Researcher: The target is a lipocalin-like domain-containing protein from Bacteroidales: MKRIKTILLLSLCALLSACNKPATEEEPYLEINRNNISGVWELSQWNGNDLAEGSYFHINLVRNDGTFTILQNLDAFPESPREITGRYDLVQDDVLGTVISGLYDHDSGFWAHDYVISKLTASSMVWTAVDDPDFVQLFKRIDVSEFGKE

The starting minibinder is: QLEEYLDYTREEFRELFQEVKPDLTPEEMEQIGQLAAMPGGPRSARAYRNRRSFRNRRSYRYDFSDEDLVYGFRRFLRLMQ

Where do they meet?

Modeller: All structures and binding outcomes here are computed, not measured. The site spans target strands bearing Trp46, Phe57, Tyr115 and Phe135, and loops bearing Leu74, Asp75, Phe77 and Asp132. The binder meets them mainly through helices 2, 3 and 5 and the loop after helix 3.

Researcher: What happens if the binder takes leucine 2 to lysine, proline 39 to leucine and tyrosine 62 to phenylalanine?

Modeller: Predicted affinity is about the same. In a shifted pose, binder residue 39 leaves target Tyr115 but reaches Phe57, Ile70 and Trp127. Losses in other loops may offset that: binder Lys2 lets go of target Ile7, and Phe62 lacks the hydroxyl for hydrogen bonding to target His113 and Asp132. The start remains the working design.

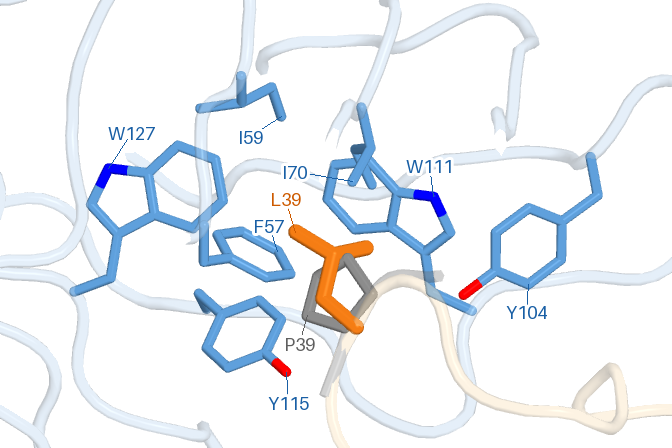
Proline 39 to leucine, with the old side chain gray, the new one orange, and target residues including Phe57, Ile70 and Trp111 blue. Each close-up shows one of several predicted models, with close polar atoms joined by dashes; some don't hold up in repeat predictions, and the text doesn't count them.

Researcher: And leucine 24 to proline, phenylalanine 64 to tyrosine and phenylalanine 76 to alanine?

Modeller: Predicted affinity falls sharply, and no reliable pose emerges. Binder Phe76, in helix 5, lay against target Trp46, while the two loop positions made little or no contact. Losing that aromatic packing is the likeliest cause, though it is not isolated.

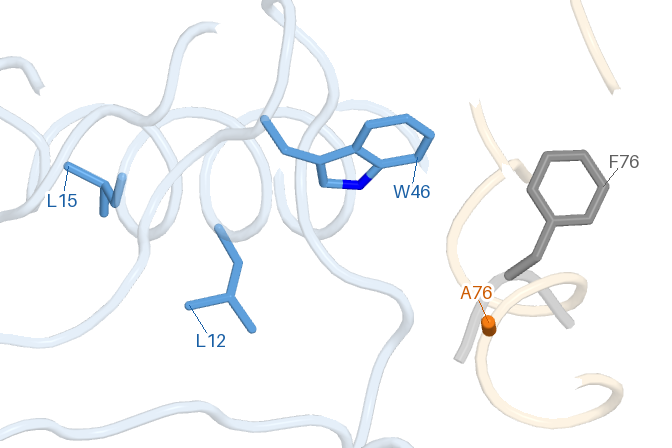
Phenylalanine 76 to alanine, with target Leu12, Leu15 and Trp46.

Researcher: What about aspartate 23 to glutamate, leucine 35 to alanine and arginine 74 to leucine?

Modeller: This candidate is predicted to bind more tightly and becomes the working design. Binder Ala35, in helix 3, still meets target Trp46. Binder Leu74, in helix 5, rests on target Asp75 and Phe77 without arginine's hydrogen bond to the Ala76 backbone. Binder residue 23 loses its salt bridge to target Lys5, but binder Gln34 and Met38 now reach Trp46. The smaller alanine may make room for them, although no single mutation can take the credit.

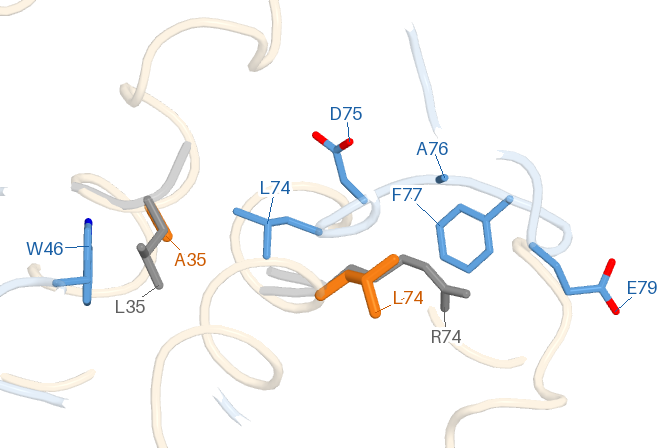
Arginine 74 to leucine and leucine 35 to alanine, with target Trp46, Asp75 and Phe77.

Researcher: From there, proline 39 to glutamate, tyrosine 71 to histidine and leucine 77 to phenylalanine?

Modeller: Predicted affinity decreases. The pose moves, and binder Glu39 hydrogen bonds to target Tyr115 and Gln137, but placing a charge among Phe57, Ile70 and Trp111 may be costly. In helix 5, His71 loses tyrosine's packing against target Phe77, while binder Phe77 finds target Leu8.

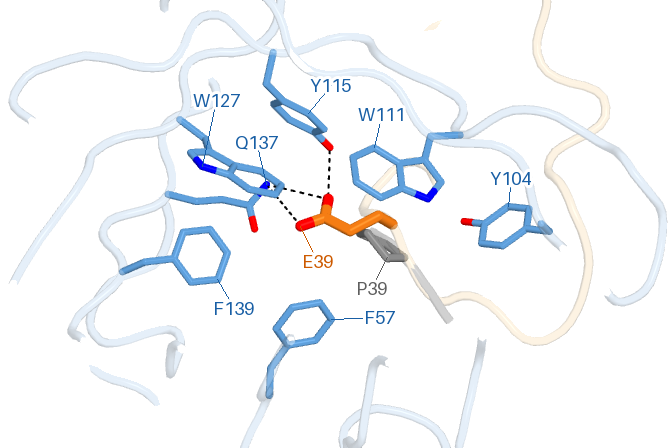
Proline 39 to glutamate, with target Phe57, Trp111, Tyr115 and Gln137, the old binder overlaid on the new pose.

Researcher: How do threonine 9 to serine, arginine 43 to proline and alanine 47 to serine fare?

Modeller: Predicted affinity hardly changes, so the working design stays. Binder loop positions 9 and 43 only graze the target before and after, and Ser47 gives up packing on target Ala112 as the pose shifts. These positions appear peripheral.

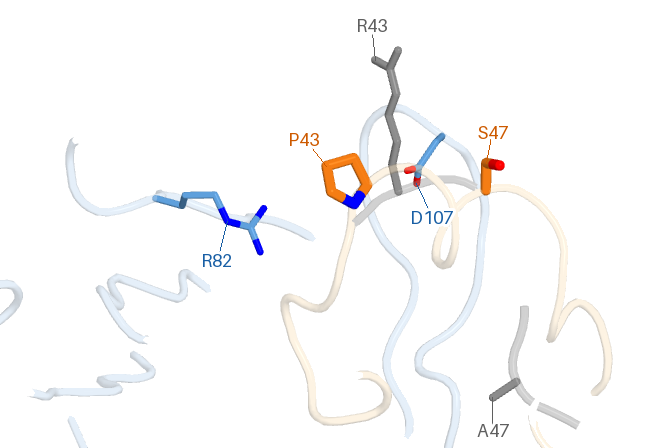
Alanine 47 to serine and arginine 43 to proline, with target Arg82 and Asp107, the old binder overlaid on the new pose.

Researcher: And methionine 38 to glycine with arginine 78 to glutamine?

Modeller: That is a far poorer predicted binder, with no dependable pose. Binder Met38 reached from its loop to target Trp46, Phe57, Leu74 and Phe135, a hydrophobic patch that glycine cannot fill. Binder Arg78, in helix 5, hydrogen bonded to target Ala52, Ser55 and Asn73. Either mutation could be responsible.

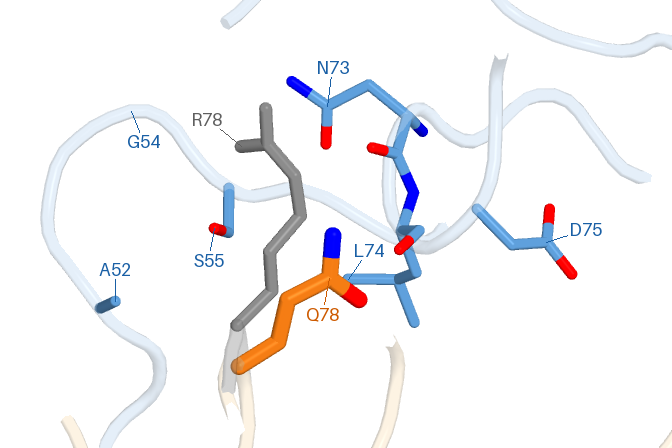
Arginine 78 to glutamine, with target Ser55, Asn73 and Leu74, the candidate overlaid on the earlier pose.

Researcher: What of alanine 37 to glycine and arginine 49 to glycine?

Modeller: Predicted affinity is lower. Neither position has much target contact before or after, so direct contacts explain little. Glycine may loosen helix 3 and the following loop; the pose shifts, and binder Tyr62 loses its hydrogen bond to target His113.

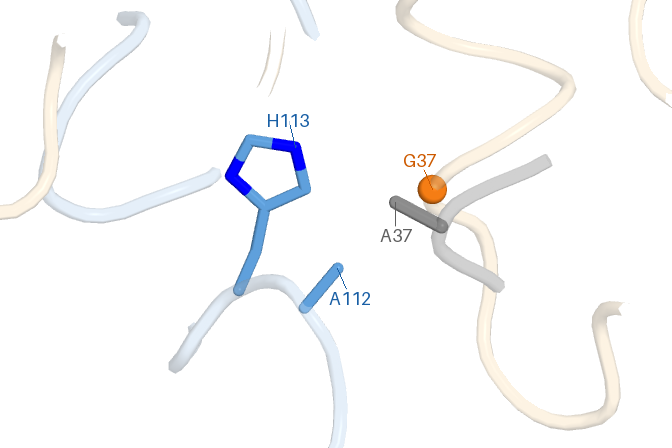
Alanine 37 to glycine, with target Ala112 and His113, the old binder overlaid on the new pose.

Researcher: And leucine 6 to arginine with arginine 43 to glycine?

Modeller: Predicted affinity rises, and both mutations join the working design. Binder Leu6, in helix 1, had no lasting contact. In an adjusted pose, Arg6 forms a salt bridge with target Glu79 and a hydrogen bond to the Glu53 backbone. Binder residue 43 loses only a glancing contact with target Asp107. Arginine's reach and charge at position 6 plausibly help, though the glycine may contribute too.

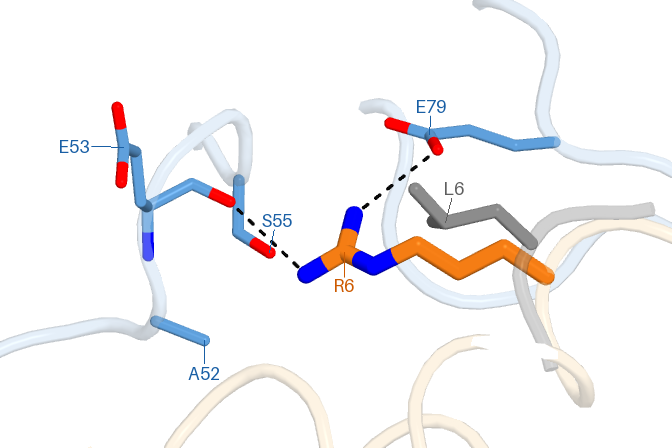
Leucine 6 to arginine, with target Glu53 and Glu79.

Researcher: What about glutamate 28 to glutamine, glutamine 34 to arginine and serine 44 to valine?

Modeller: Predicted affinity holds about level. In helix 3, binder residue 34 trades hydrogen bonds to target Asn47 and Asp132 for a salt bridge with Asp132, still lying against Trp46 and Phe135. Binder Gln31 takes over the Asn47 bond, while Gln28 and Val44 merely brush the target.

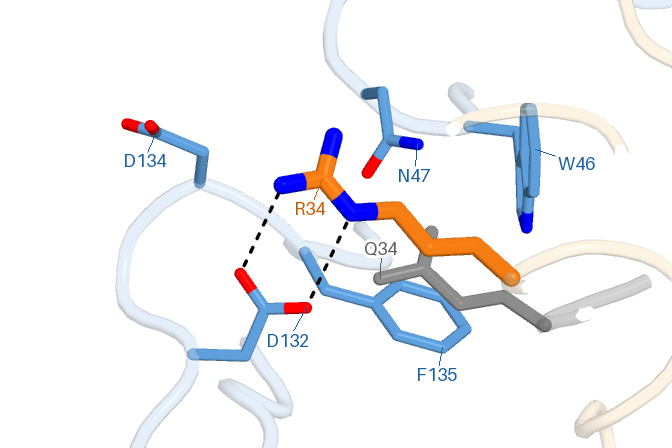
Glutamine 34 to arginine, with target Trp46, Asn47 and Asp132, the old binder overlaid on the new pose.

Researcher: And just glutamine 34 to arginine and serine 44 to valine?

Modeller: Again, predicted affinity is essentially unchanged. Binder Arg34 makes the same exchange, and Val44 has no stable contact. The salt bridge seems worth about as much as the hydrogen bonds it replaces. Neither candidate is kept.

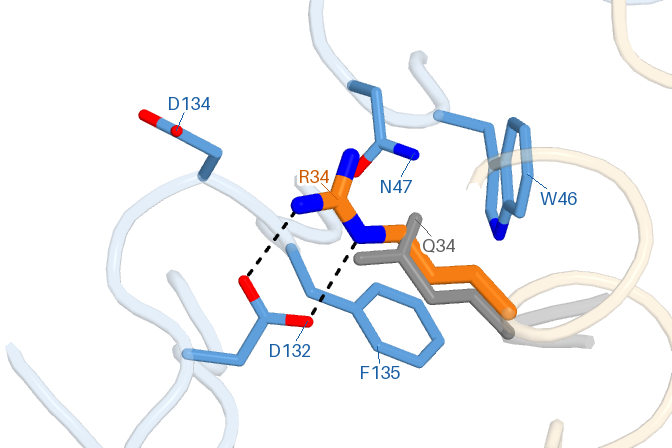
Glutamine 34 to arginine, with target Asp132, Asp134 and Phe135, the old binder overlaid on the new pose.

Researcher: How about tyrosine 8 to glutamine and alanine 45 to glutamine?

Modeller: This candidate is predicted to bind more weakly. Both loop residues only skimmed the target, and Gln8 loses even that touch on target Phe77. The effect may be indirect: despite new contacts elsewhere, binder Arg6 loses its bonds to target Glu53 and Glu79, and binder Gln31 leaves Trp46.

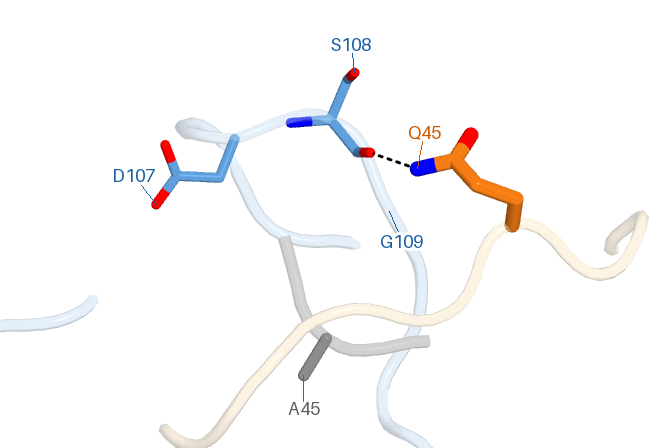
Alanine 45 to glutamine, with target Asp107, Ser108 and Gly109.

Researcher: And arginine 6 to lysine with alanine 35 to glutamine?

Modeller: Predicted affinity decreases steeply, leaving no trustworthy pose. Lysine keeps the charge but may not reproduce arginine's bonds to target Glu53 and Glu79. Glutamine may crowd target Trp46 where alanine fitted. The two effects cannot be separated.

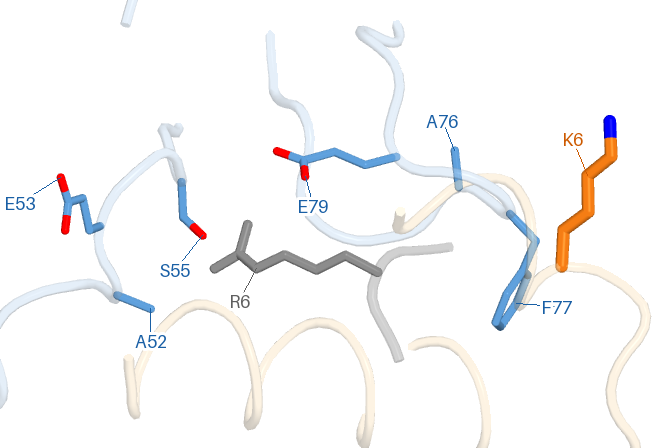
Arginine 6 to lysine, with target Glu53 and Glu79, the candidate overlaid on the earlier pose.

Researcher: What about aspartate 7 to asparagine, glutamate 12 to glutamine and glutamine 34 to arginine?

Modeller: Predicted affinity is much the same, and the working design stands. Binder positions 7 and 12, in helices 1 and 2, make no persistent contact whether charged or neutral. Arg34 again pairs with target Asp132.

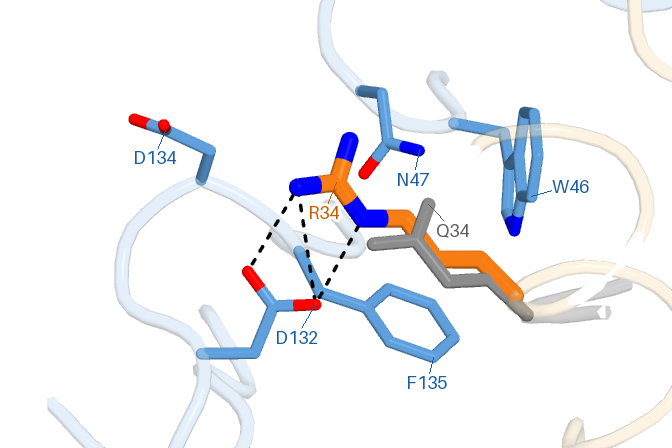
Glutamine 34 to arginine, with target Asn47, Asp132 and Phe135, the old binder overlaid on the new pose.

Researcher: And arginine 6 to glutamine, phenylalanine 13 to glutamine and leucine 77 to arginine?

Modeller: Predicted affinity falls. Binder Gln6 touches target Ala76 but loses the Glu53 and Glu79 bonds. In helix 2, Gln13 scarcely reaches target Phe77, where phenylalanine packed. Both losses plausibly matter, whereas binder position 77 had little contact to lose.

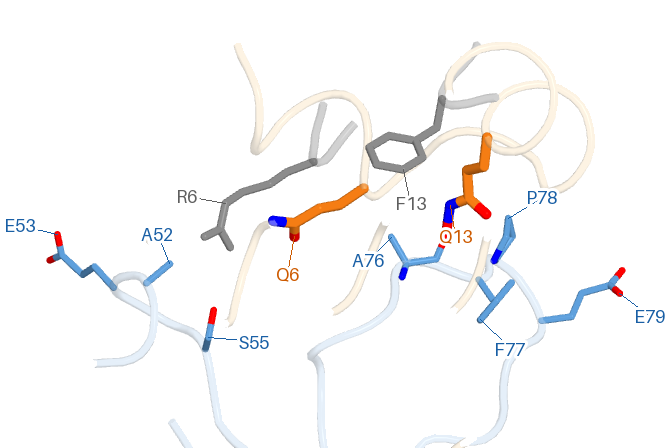
Arginine 6 to glutamine and phenylalanine 13 to glutamine, with target Glu53, Ala76, Phe77 and Glu79.

Researcher: What follows from glycine 41 to valine and arginine 75 to histidine?

Modeller: Predicted affinity is much lower. In helix 5, binder His75 keeps the packing but replaces the salt bridge to target Asp75 with a hydrogen bond. Val41 makes little contact, yet neighbouring Gly40 loses its backbone hydrogen bond to target Arg82. Lost charge pairing, a strained loop or both may be responsible.

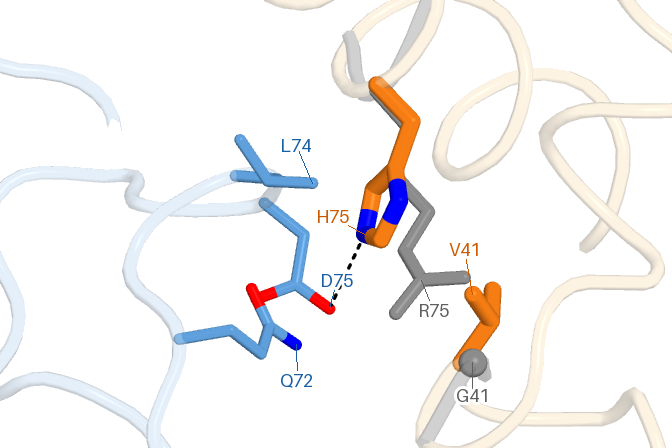
Arginine 75 to histidine and glycine 41 to valine, with target Gln72, Leu74 and Asp75, the old binder overlaid on the new pose.

Researcher: And phenylalanine 13 to methionine, glycine 41 to alanine and leucine 79 to lysine?

Modeller: The candidate is predicted to bind far more weakly. Binder Met13 and Ala41 keep their predecessors' contacts. In helix 5, Leu79 nestled among target Trp46, Leu51 and Leu74, and lysine retains only Trp46. A charge probably suits this hydrophobic patch poorly, though replacing Gly41 may also hurt.

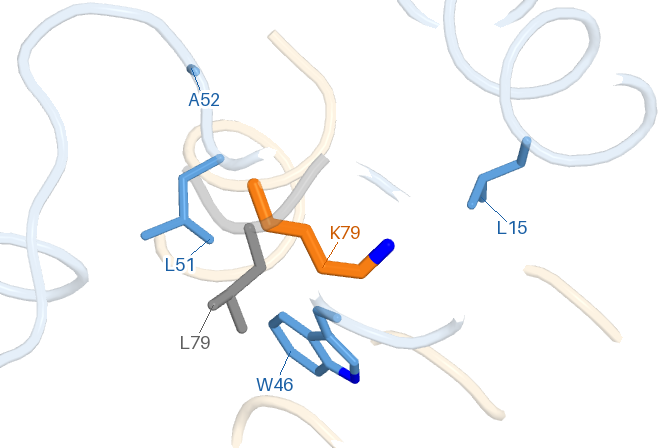
Leucine 79 to lysine, with target Trp46 and Leu51, the old binder overlaid on the new pose.

Researcher: Which design is best overall?

Modeller: The one carrying leucine 6 to arginine, aspartate 23 to glutamate, leucine 35 to alanine, arginine 43 to glycine and arginine 74 to leucine. Its predicted affinity is far higher than the start's, and its interface is confidently modelled.

Its sequence is: QLEEYRDYTREEFRELFQEVKPELTPEEMEQIGQAAAMPGGPGSARAYRNRRSFRNRRSYRYDFSDEDLVYGFLRFLRLMQ

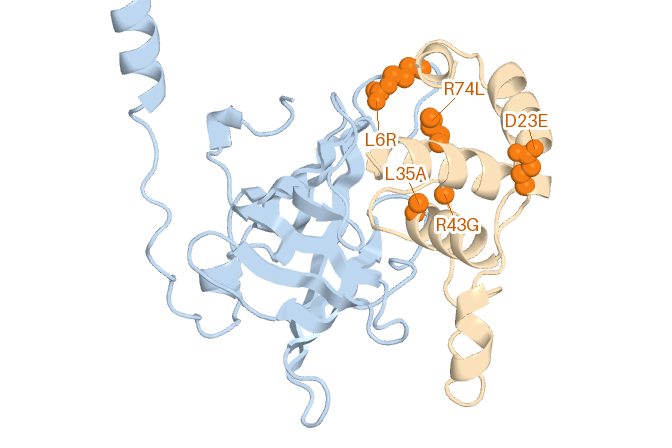
The final complex, with the target pale blue, the binder pale orange and side chains that differ from the start as orange spheres.

Researcher: So what does this target want from a binder?

Modeller: The predictions favor nonpolar packing around target Trp46, from binder Met38, Phe76, Leu79 and a small Ala35, and against target Phe77, from binder Phe13, Tyr71 and Leu74. They also favor arginines at binder positions 6, 75 and 78, facing target Glu79, Asp75 and nearby backbone. Binder position 34 accepts glutamine or arginine, and 39 appears to tolerate proline or leucine.

They disfavor charges at binder positions 39 and 79, stripping the large hydrophobic side chains, and replacing those arginines or Gly41. Because every candidate combines mutations, these preferences remain inferences.